# Minibinder substitutions against a Leucobacter solute-binding protein

The target was a solute-binding protein family 3/N-terminal domain-containing protein from Leucobacter, possibly a single domain of it.

Target sequence: MALAAALAGCGLSIPADPDRSLEHARGDELRVGIAVEPRLSTAEDPPRGPLPDLARGFAEELHARVVWEMGSEESLVRMLEEDEIDLALGDFSPETPWSDRSAVSRPFAAEGVDAELVALLPAGENALLSEFEGYIDATRRAV

Starting minibinder: SEEDYRFYKALRIAYYIYLYLQYLYREVERGRREGWPEREIRELEEKIERTEKSLRKWIERARRYLQQ

Predicted structure:
Amino acid sequence: MALAAALAGCGLSIPADPDRSLEHARGDELRVGIAVEPRLSTAEDPPRGPLPDLARGFAEELHARVVWEMGSEESLVRMLEEDEIDLALGDFSPETPWSDRSAVSRPFAAEGVDAELVALLPAGENALLSEFEGYIDATRRAV
Amino acid sequence: SEEDYRFYKALRIAYYIYLYLQYLYREVERGRREGWPEREIRELEEKIERTEKSLRKWIERARRYLQQ
């Protein structure tokens, strides 16, 4: 593993994620957990709102379909830890305590919300994190 | 044990964050050498700062599990 990562680094690329989340999502399915917050998403299947829209846009960049998982914040974090979802969205602030159990994206704005939000991703899946951060940077509005 | 499992998991996560951090250091060095826009260099430096903080957090988390 370490030797393979070093060889991949010769191309000036991000080291492969240990669970290969980005590779699994590209051209296939992006698994997205939603912790329902009425201003940010509906509880419908499929959900609607600013956070589901963000996830759809990211999935489109990856040429992936979204698979939705609804749940409590803790259940979604557990799913991130167990490689059951790739991304969790909800009313997560930059000071979220879930940073102890997940990777936290750089802050972004959501339509209709004054405060900045973060997304939660599986800890150590840095290629996926980097791809998501590139997406939100490309779509980020000036604050 | 559960503590052993959590310790090794935290340590594995820290290792991959460390590899990513080494990639970021190389990228910022390359960007400076190639004369990338200052904005791009600052963005990499901010990412490095966040990544360094994350690495310290996961090392500390591993340390706590080892003491349990």

None of these binders was made or assayed, and all structures and effects on binding are predictions.

## Y16I

The starting design, which served as the first parent sequence, could not be placed reliably on the target, so Y16 in its helix 1 had no assignable contacts. With isoleucine there, the candidate was a poorer predicted binder and was dropped. Its placement was also uncertain, leaving no contacts to explain the result.

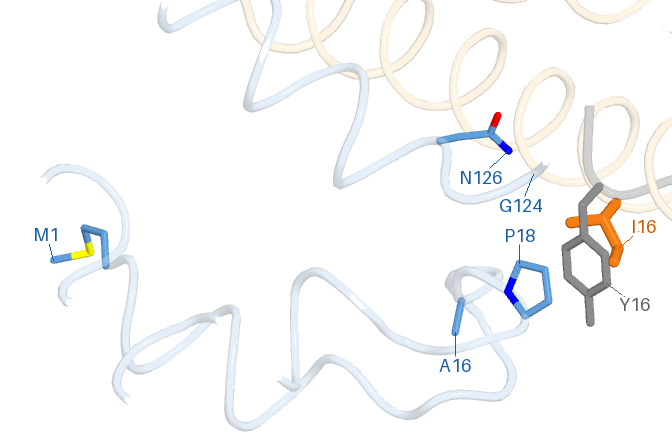
Y16I near target P18, G124 and N126, with the old side chain in gray, the new one in orange and target residues in blue. Only one of the repeated predictions is pictured each time, with dashes for its possible hydrogen bonds; a bond that most other predictions lack is treated as absent in the text.

## Y23F

Y23F removed the hydroxyl from another helix 1 tyrosine whose partners were unknown. Predicted binding was essentially unchanged, and Y23 stayed. The binding mode remained unresolved, though the result suggested that the hydroxyl mattered little at this stage.

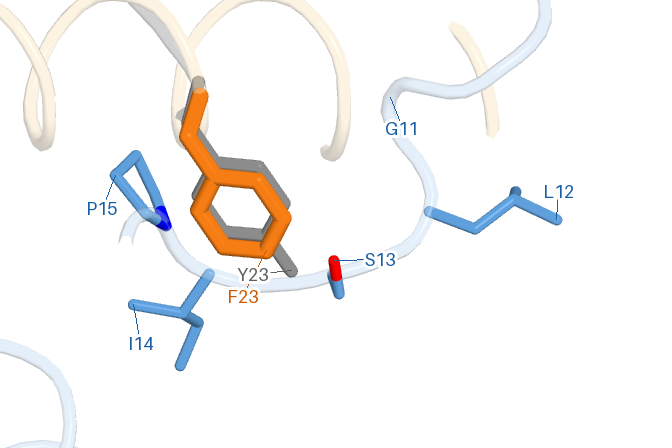
Y23F with target S13, I14 and P15.

## L19E

This substitution put a negative charge in place of L19, a helix 1 residue also without defined contacts. The candidate was expected to be a weaker binder and was set aside. It too lacked a dependable orientation, so a need for a nonpolar side chain here was only a guess.

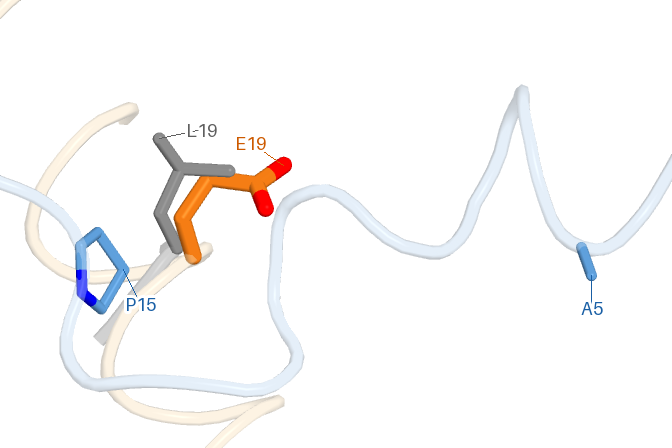
L19E with target A5 and P15.

## Y20F

The neighboring Y20, likewise without known partners, became phenylalanine. This made no appreciable difference to predicted binding, and the parent sequence was retained. The complex was still too uncertain to show what either ring touched.

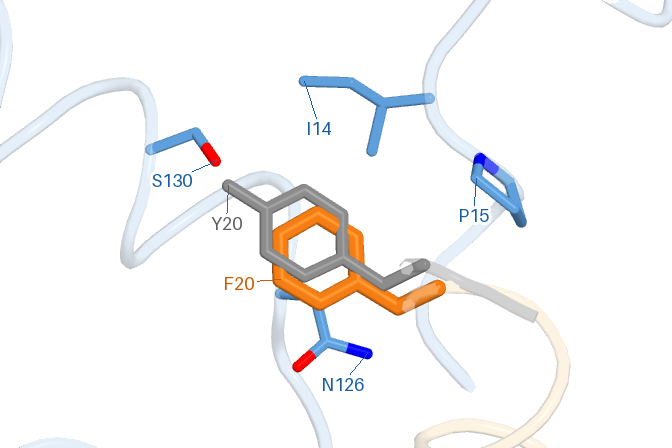
Y20F with target I14, P15 and N126.

## E43K

E43K reversed a charge in helix 2, where the glutamate had no established contacts. The result was a better predicted binder, which became the parent sequence. The binder could now be placed on the target, with K43 just reaching target D137. Replacing repulsion from that aspartate with attraction probably helped.

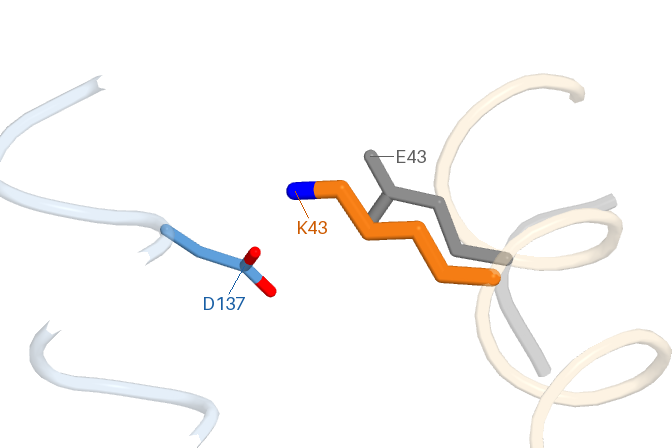
E43K with target D137.

## L55I

L55 in helix 2 made no consistent contact with the target. Its isomer isoleucine gave a comparable predicted binder and was not adopted. I55 also stayed clear of the target, which likely explained why the change of shape mattered so little.

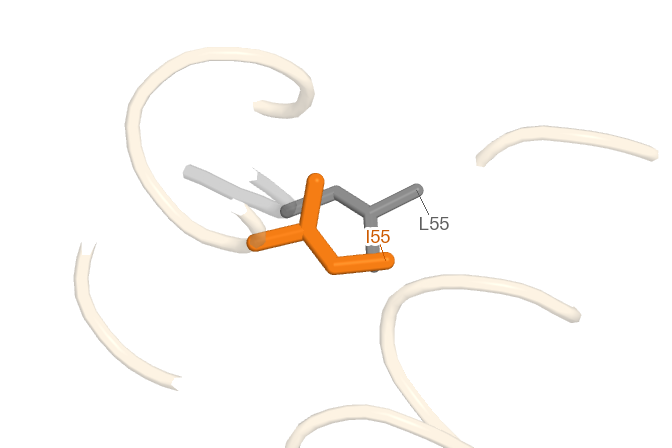
L55I, with no target residue close enough to draw.

## I13H

I13 in helix 1 rested against target A123. With histidine in its place, the candidate was expected to be a much weaker binder and was discarded. The complex lost its well-defined arrangement. A polar imidazole was presumably a poor substitute for an aliphatic side chain against the alanine's methyl group.

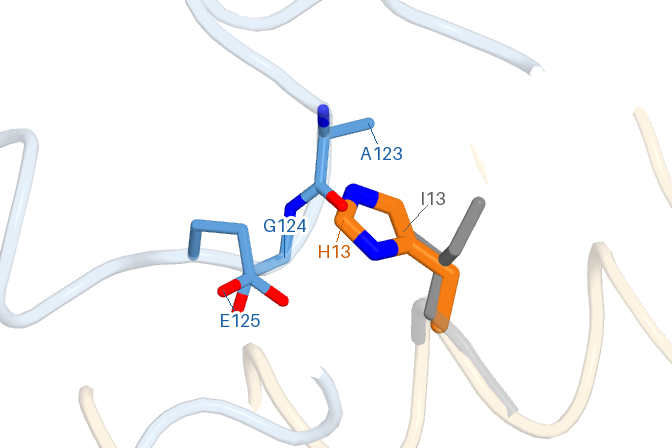
I13H laid onto the parent's pose, with target A123, G124 and E125.

## R30K

Lysine replaced R30, a helix 1 residue that only grazed target C10. Predicted binding held roughly level, so the parent sequence stood. K30 had no lasting target contact, suggesting that the arginine's marginal one had contributed little.

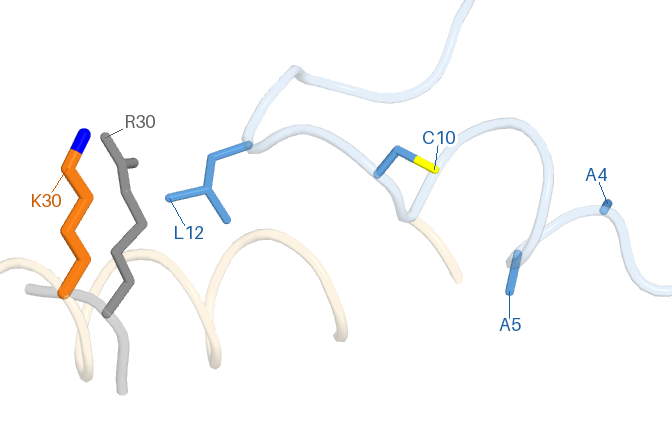
R30K with target A4, A5, C10 and L12.

## K47R

K47 in helix 2 formed a salt bridge with target E133. Arginine at this position produced a much better predicted binder, and the substitution was carried forward alongside E43K.

R47 kept the salt bridge and also lay against target L129, while binder K43 came into contact with target R106. Arginine's longer reach and flat guanidinium group probably let it pair with the acid and cover the nearby leucine at once.

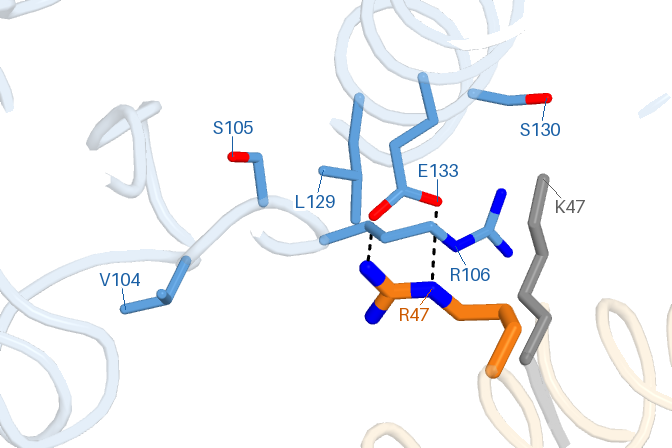
K47R with target V104, L129 and E133.

## L19Q

In the current parent sequence, binder L19 sat against target P15. Changing it to glutamine gave a far poorer predicted binder, and leucine was kept. Q19 only brushed P15, and a new contact between binder R61 and target D100 did not make up the loss. Together with L19E, this suggested that the proline ring favored a hydrophobic partner, since even an uncharged polar group fared badly.

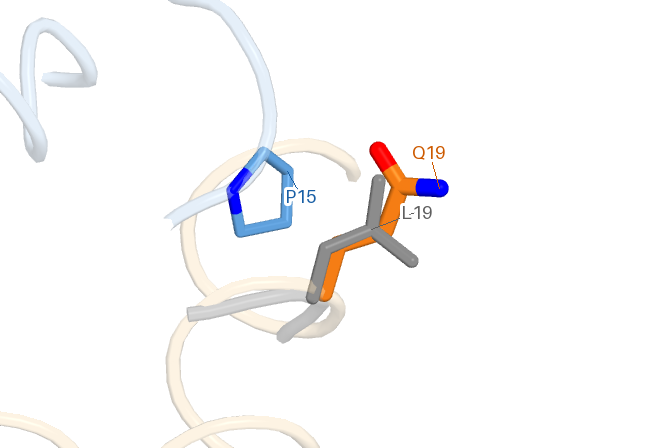
L19Q with target P15.

## W58F

W58 in helix 2 leaned on target R101 and A123. The candidate with the smaller phenylalanine was expected to be a stronger binder and became the new parent sequence.

F58 kept both contacts and added target D100. Binder K57 meanwhile exchanged its salt bridge with D100 for close packing against that residue. The compact ring may have fitted this surface more snugly than the indole.

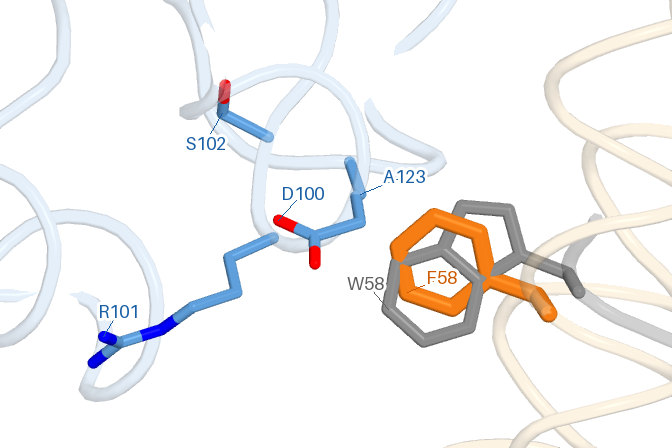
W58F with target D100, R101 and A123.

## R61A

R61 in helix 2 donated a hydrogen bond to the backbone of target D100. Trimming it to alanine made the candidate a much poorer predicted binder, so the arginine remained.

A61 had no persistent target contact, and the binder shifted. Binder K43 moved away from target R106, and binder R47 lost a hydrogen bond that it made to the backbone of target V104 in the parent sequence. R61 therefore appeared to hold much of helix 2 in position.

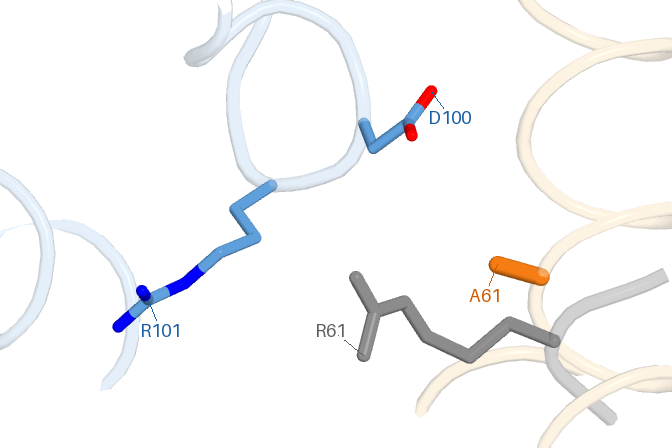
R61A with target D100 and R101.

## K43R

Binder K43 formed a salt bridge with target D137 and lay against target R106, despite their like charges. Arginine here was neither a better nor a poorer predicted binder, and lysine stayed. R43 preserved those interactions and added packing against D137. The shared positive charge seemed to matter more than the shape of the group carrying it.

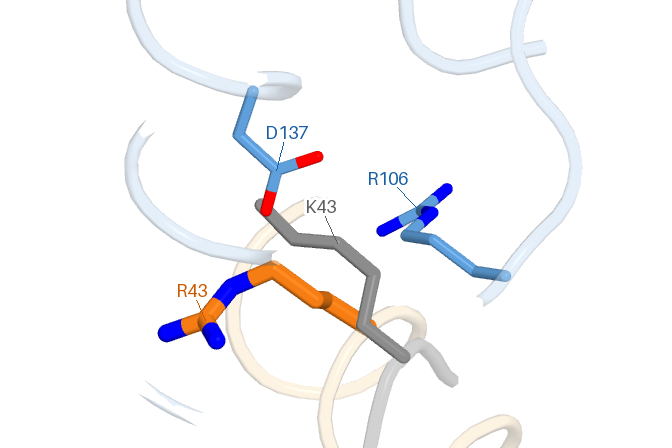
K43R with target R106 and D137.

## R47Q

Glutamine replaced binder R47, which bridged to target E133, covered target L129 and hydrogen-bonded to the target backbone at V104. A much weaker binder was expected from this substitution, and it was not kept.

Q47 made only glancing contact with target R106, L129 and E133, while binder R50 came close to the like charge of R106. Being shorter and neutral, glutamine could form no salt bridge and apparently fell short of the other partners.

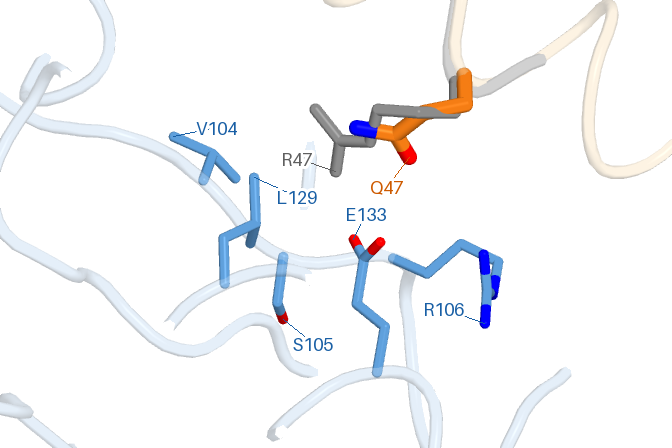
R47Q with target V104, R106, L129 and E133.

## K57V

K57 in helix 2 hydrogen-bonded to target S99 and rested on target D100. Valine yielded a poorer predicted binder, leaving the parent sequence unchanged. V57 still touched D100 but had no donor for S99. Losing that bond, and perhaps the positive charge beside the aspartate, was the likely cost.

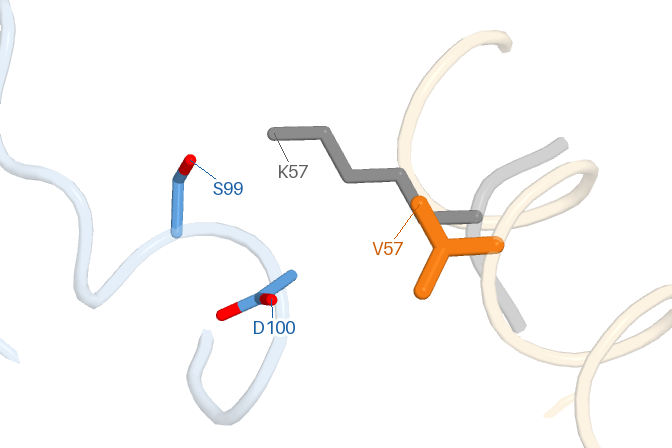
K57V with target S99 and D100.

## P37S

P37, in the loop between the binder's helices, had no regular contact with the target. The serine candidate was expected to bind about as well as the parent sequence and was not taken forward. S37 also stayed off the target. Binder R26 gained a hydrogen bond to the backbone of target G11, with no evident benefit.

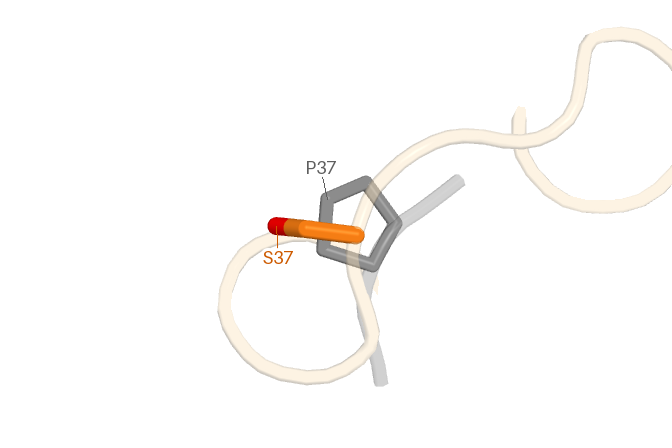
P37S, with no target residue near enough to show.

## K43L

K43L removed the binder charge that paired with target D137 beside target R106. The candidate was expected to be a weaker binder, so K43 was retained.

L43 scarcely reached either residue. Binder R39 formed a salt bridge with D137 instead, but did not fully compensate. Since lysine and arginine were interchangeable, while glutamate and leucine each did worse than lysine, this position seemed to favor a long cationic side chain despite the nearby R106.

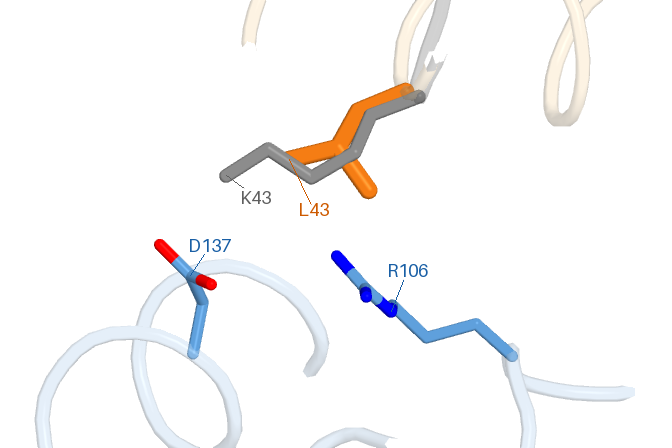
K43L with target R106 and D137.

## F58R

Binder F58 nestled against target D100, R101 and A123. Substituting arginine gave a poorer predicted binder, and phenylalanine stayed.

R58 hydrogen-bonded to the target backbone at S99 and D100, but the ring's packing was gone, as was that of binder K57 against D100. The new bonds apparently could not replace the nonpolar contact that both phenylalanine and tryptophan had offered.

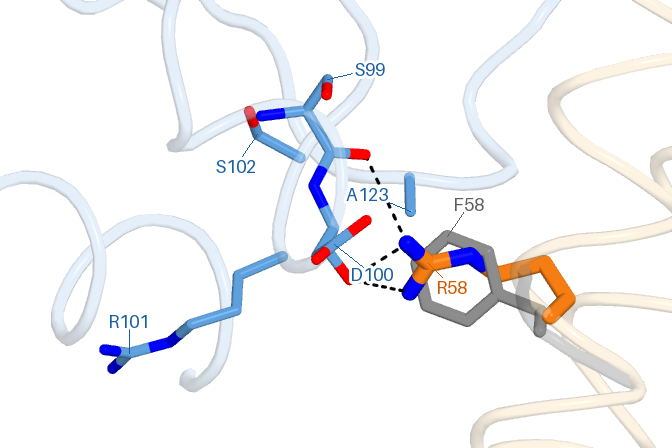
F58R with target S99, D100, R101 and A123.

## Y23R

Binder Y23 lay across target S13 and I14. With arginine there, the candidate was a far poorer predicted binder and was rejected. It could no longer be positioned reliably on the target. Given that Y23F had been neutral, albeit in the poorly placed starting design, the aromatic ring was probably the important feature.

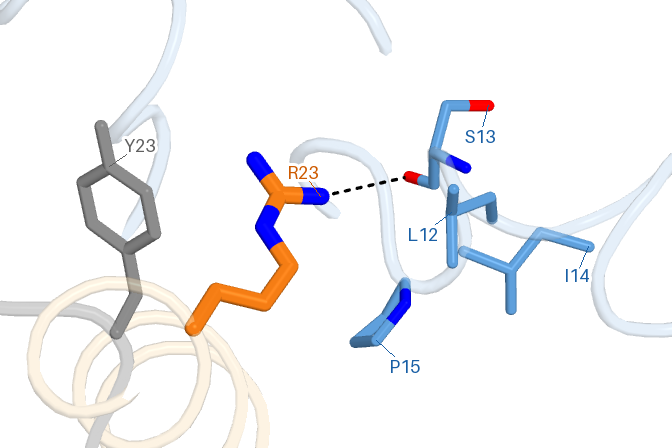
Y23R with target L12, S13, I14 and P15.

## Final design

The best design combined E43K, K47R and W58F. It was expected to be a much stronger binder than the starting design, and its interface was modelled with confidence.

Final sequence: SEEDYRFYKALRIAYYIYLYLQYLYREVERGRREGWPEREIRKLEERIERTEKSLRKFIERARRYLQQ

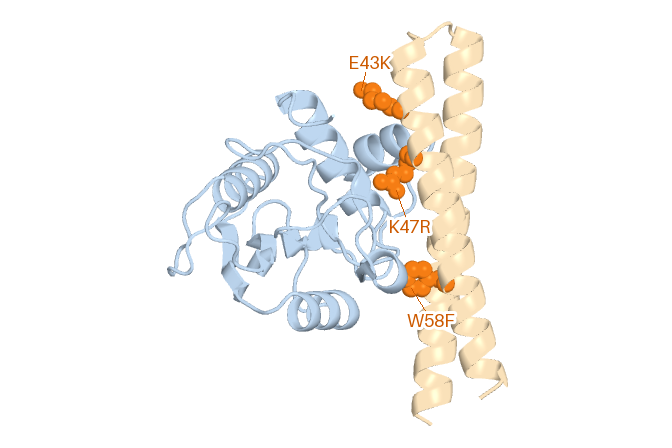
The final complex, with the target in pale blue, the binder in pale orange and side chains that differ from the start as orange spheres.

## What the predictions favor

On binder helix 1, the predictions favored nonpolar and aromatic side chains: I13 against target A123, L19 by target P15, and a ring at position 23 over target S13 and I14. Binder Y16 contacted target P18 and N126, and binder Y20 contacted target I14 and N126, although both were varied only before the binding mode was defined. Binder K9 and R12 formed salt bridges with target E82 and D19, respectively, but were never varied.

On helix 2, the predictions favored long, positively charged residues around one aromatic ring. Position 43 suited lysine or arginine opposite target D137, and position 47 did best with arginine, which engaged target E133, L129 and the V104 backbone. Binder K57 and R61 supplied hydrogen bonds to target S99 and the D100 backbone. Between them, position 58 preferred phenylalanine to tryptophan or arginine against target D100, R101 and A123.

The changes to avoid were polar or charged replacements at binder positions 13, 19, 23 and 58, and shorter, uncharged ones at 43, 47, 57 and 61. The substitutions tried at 30, 37 and 55, which had little or no target contact, left predicted binding about the same.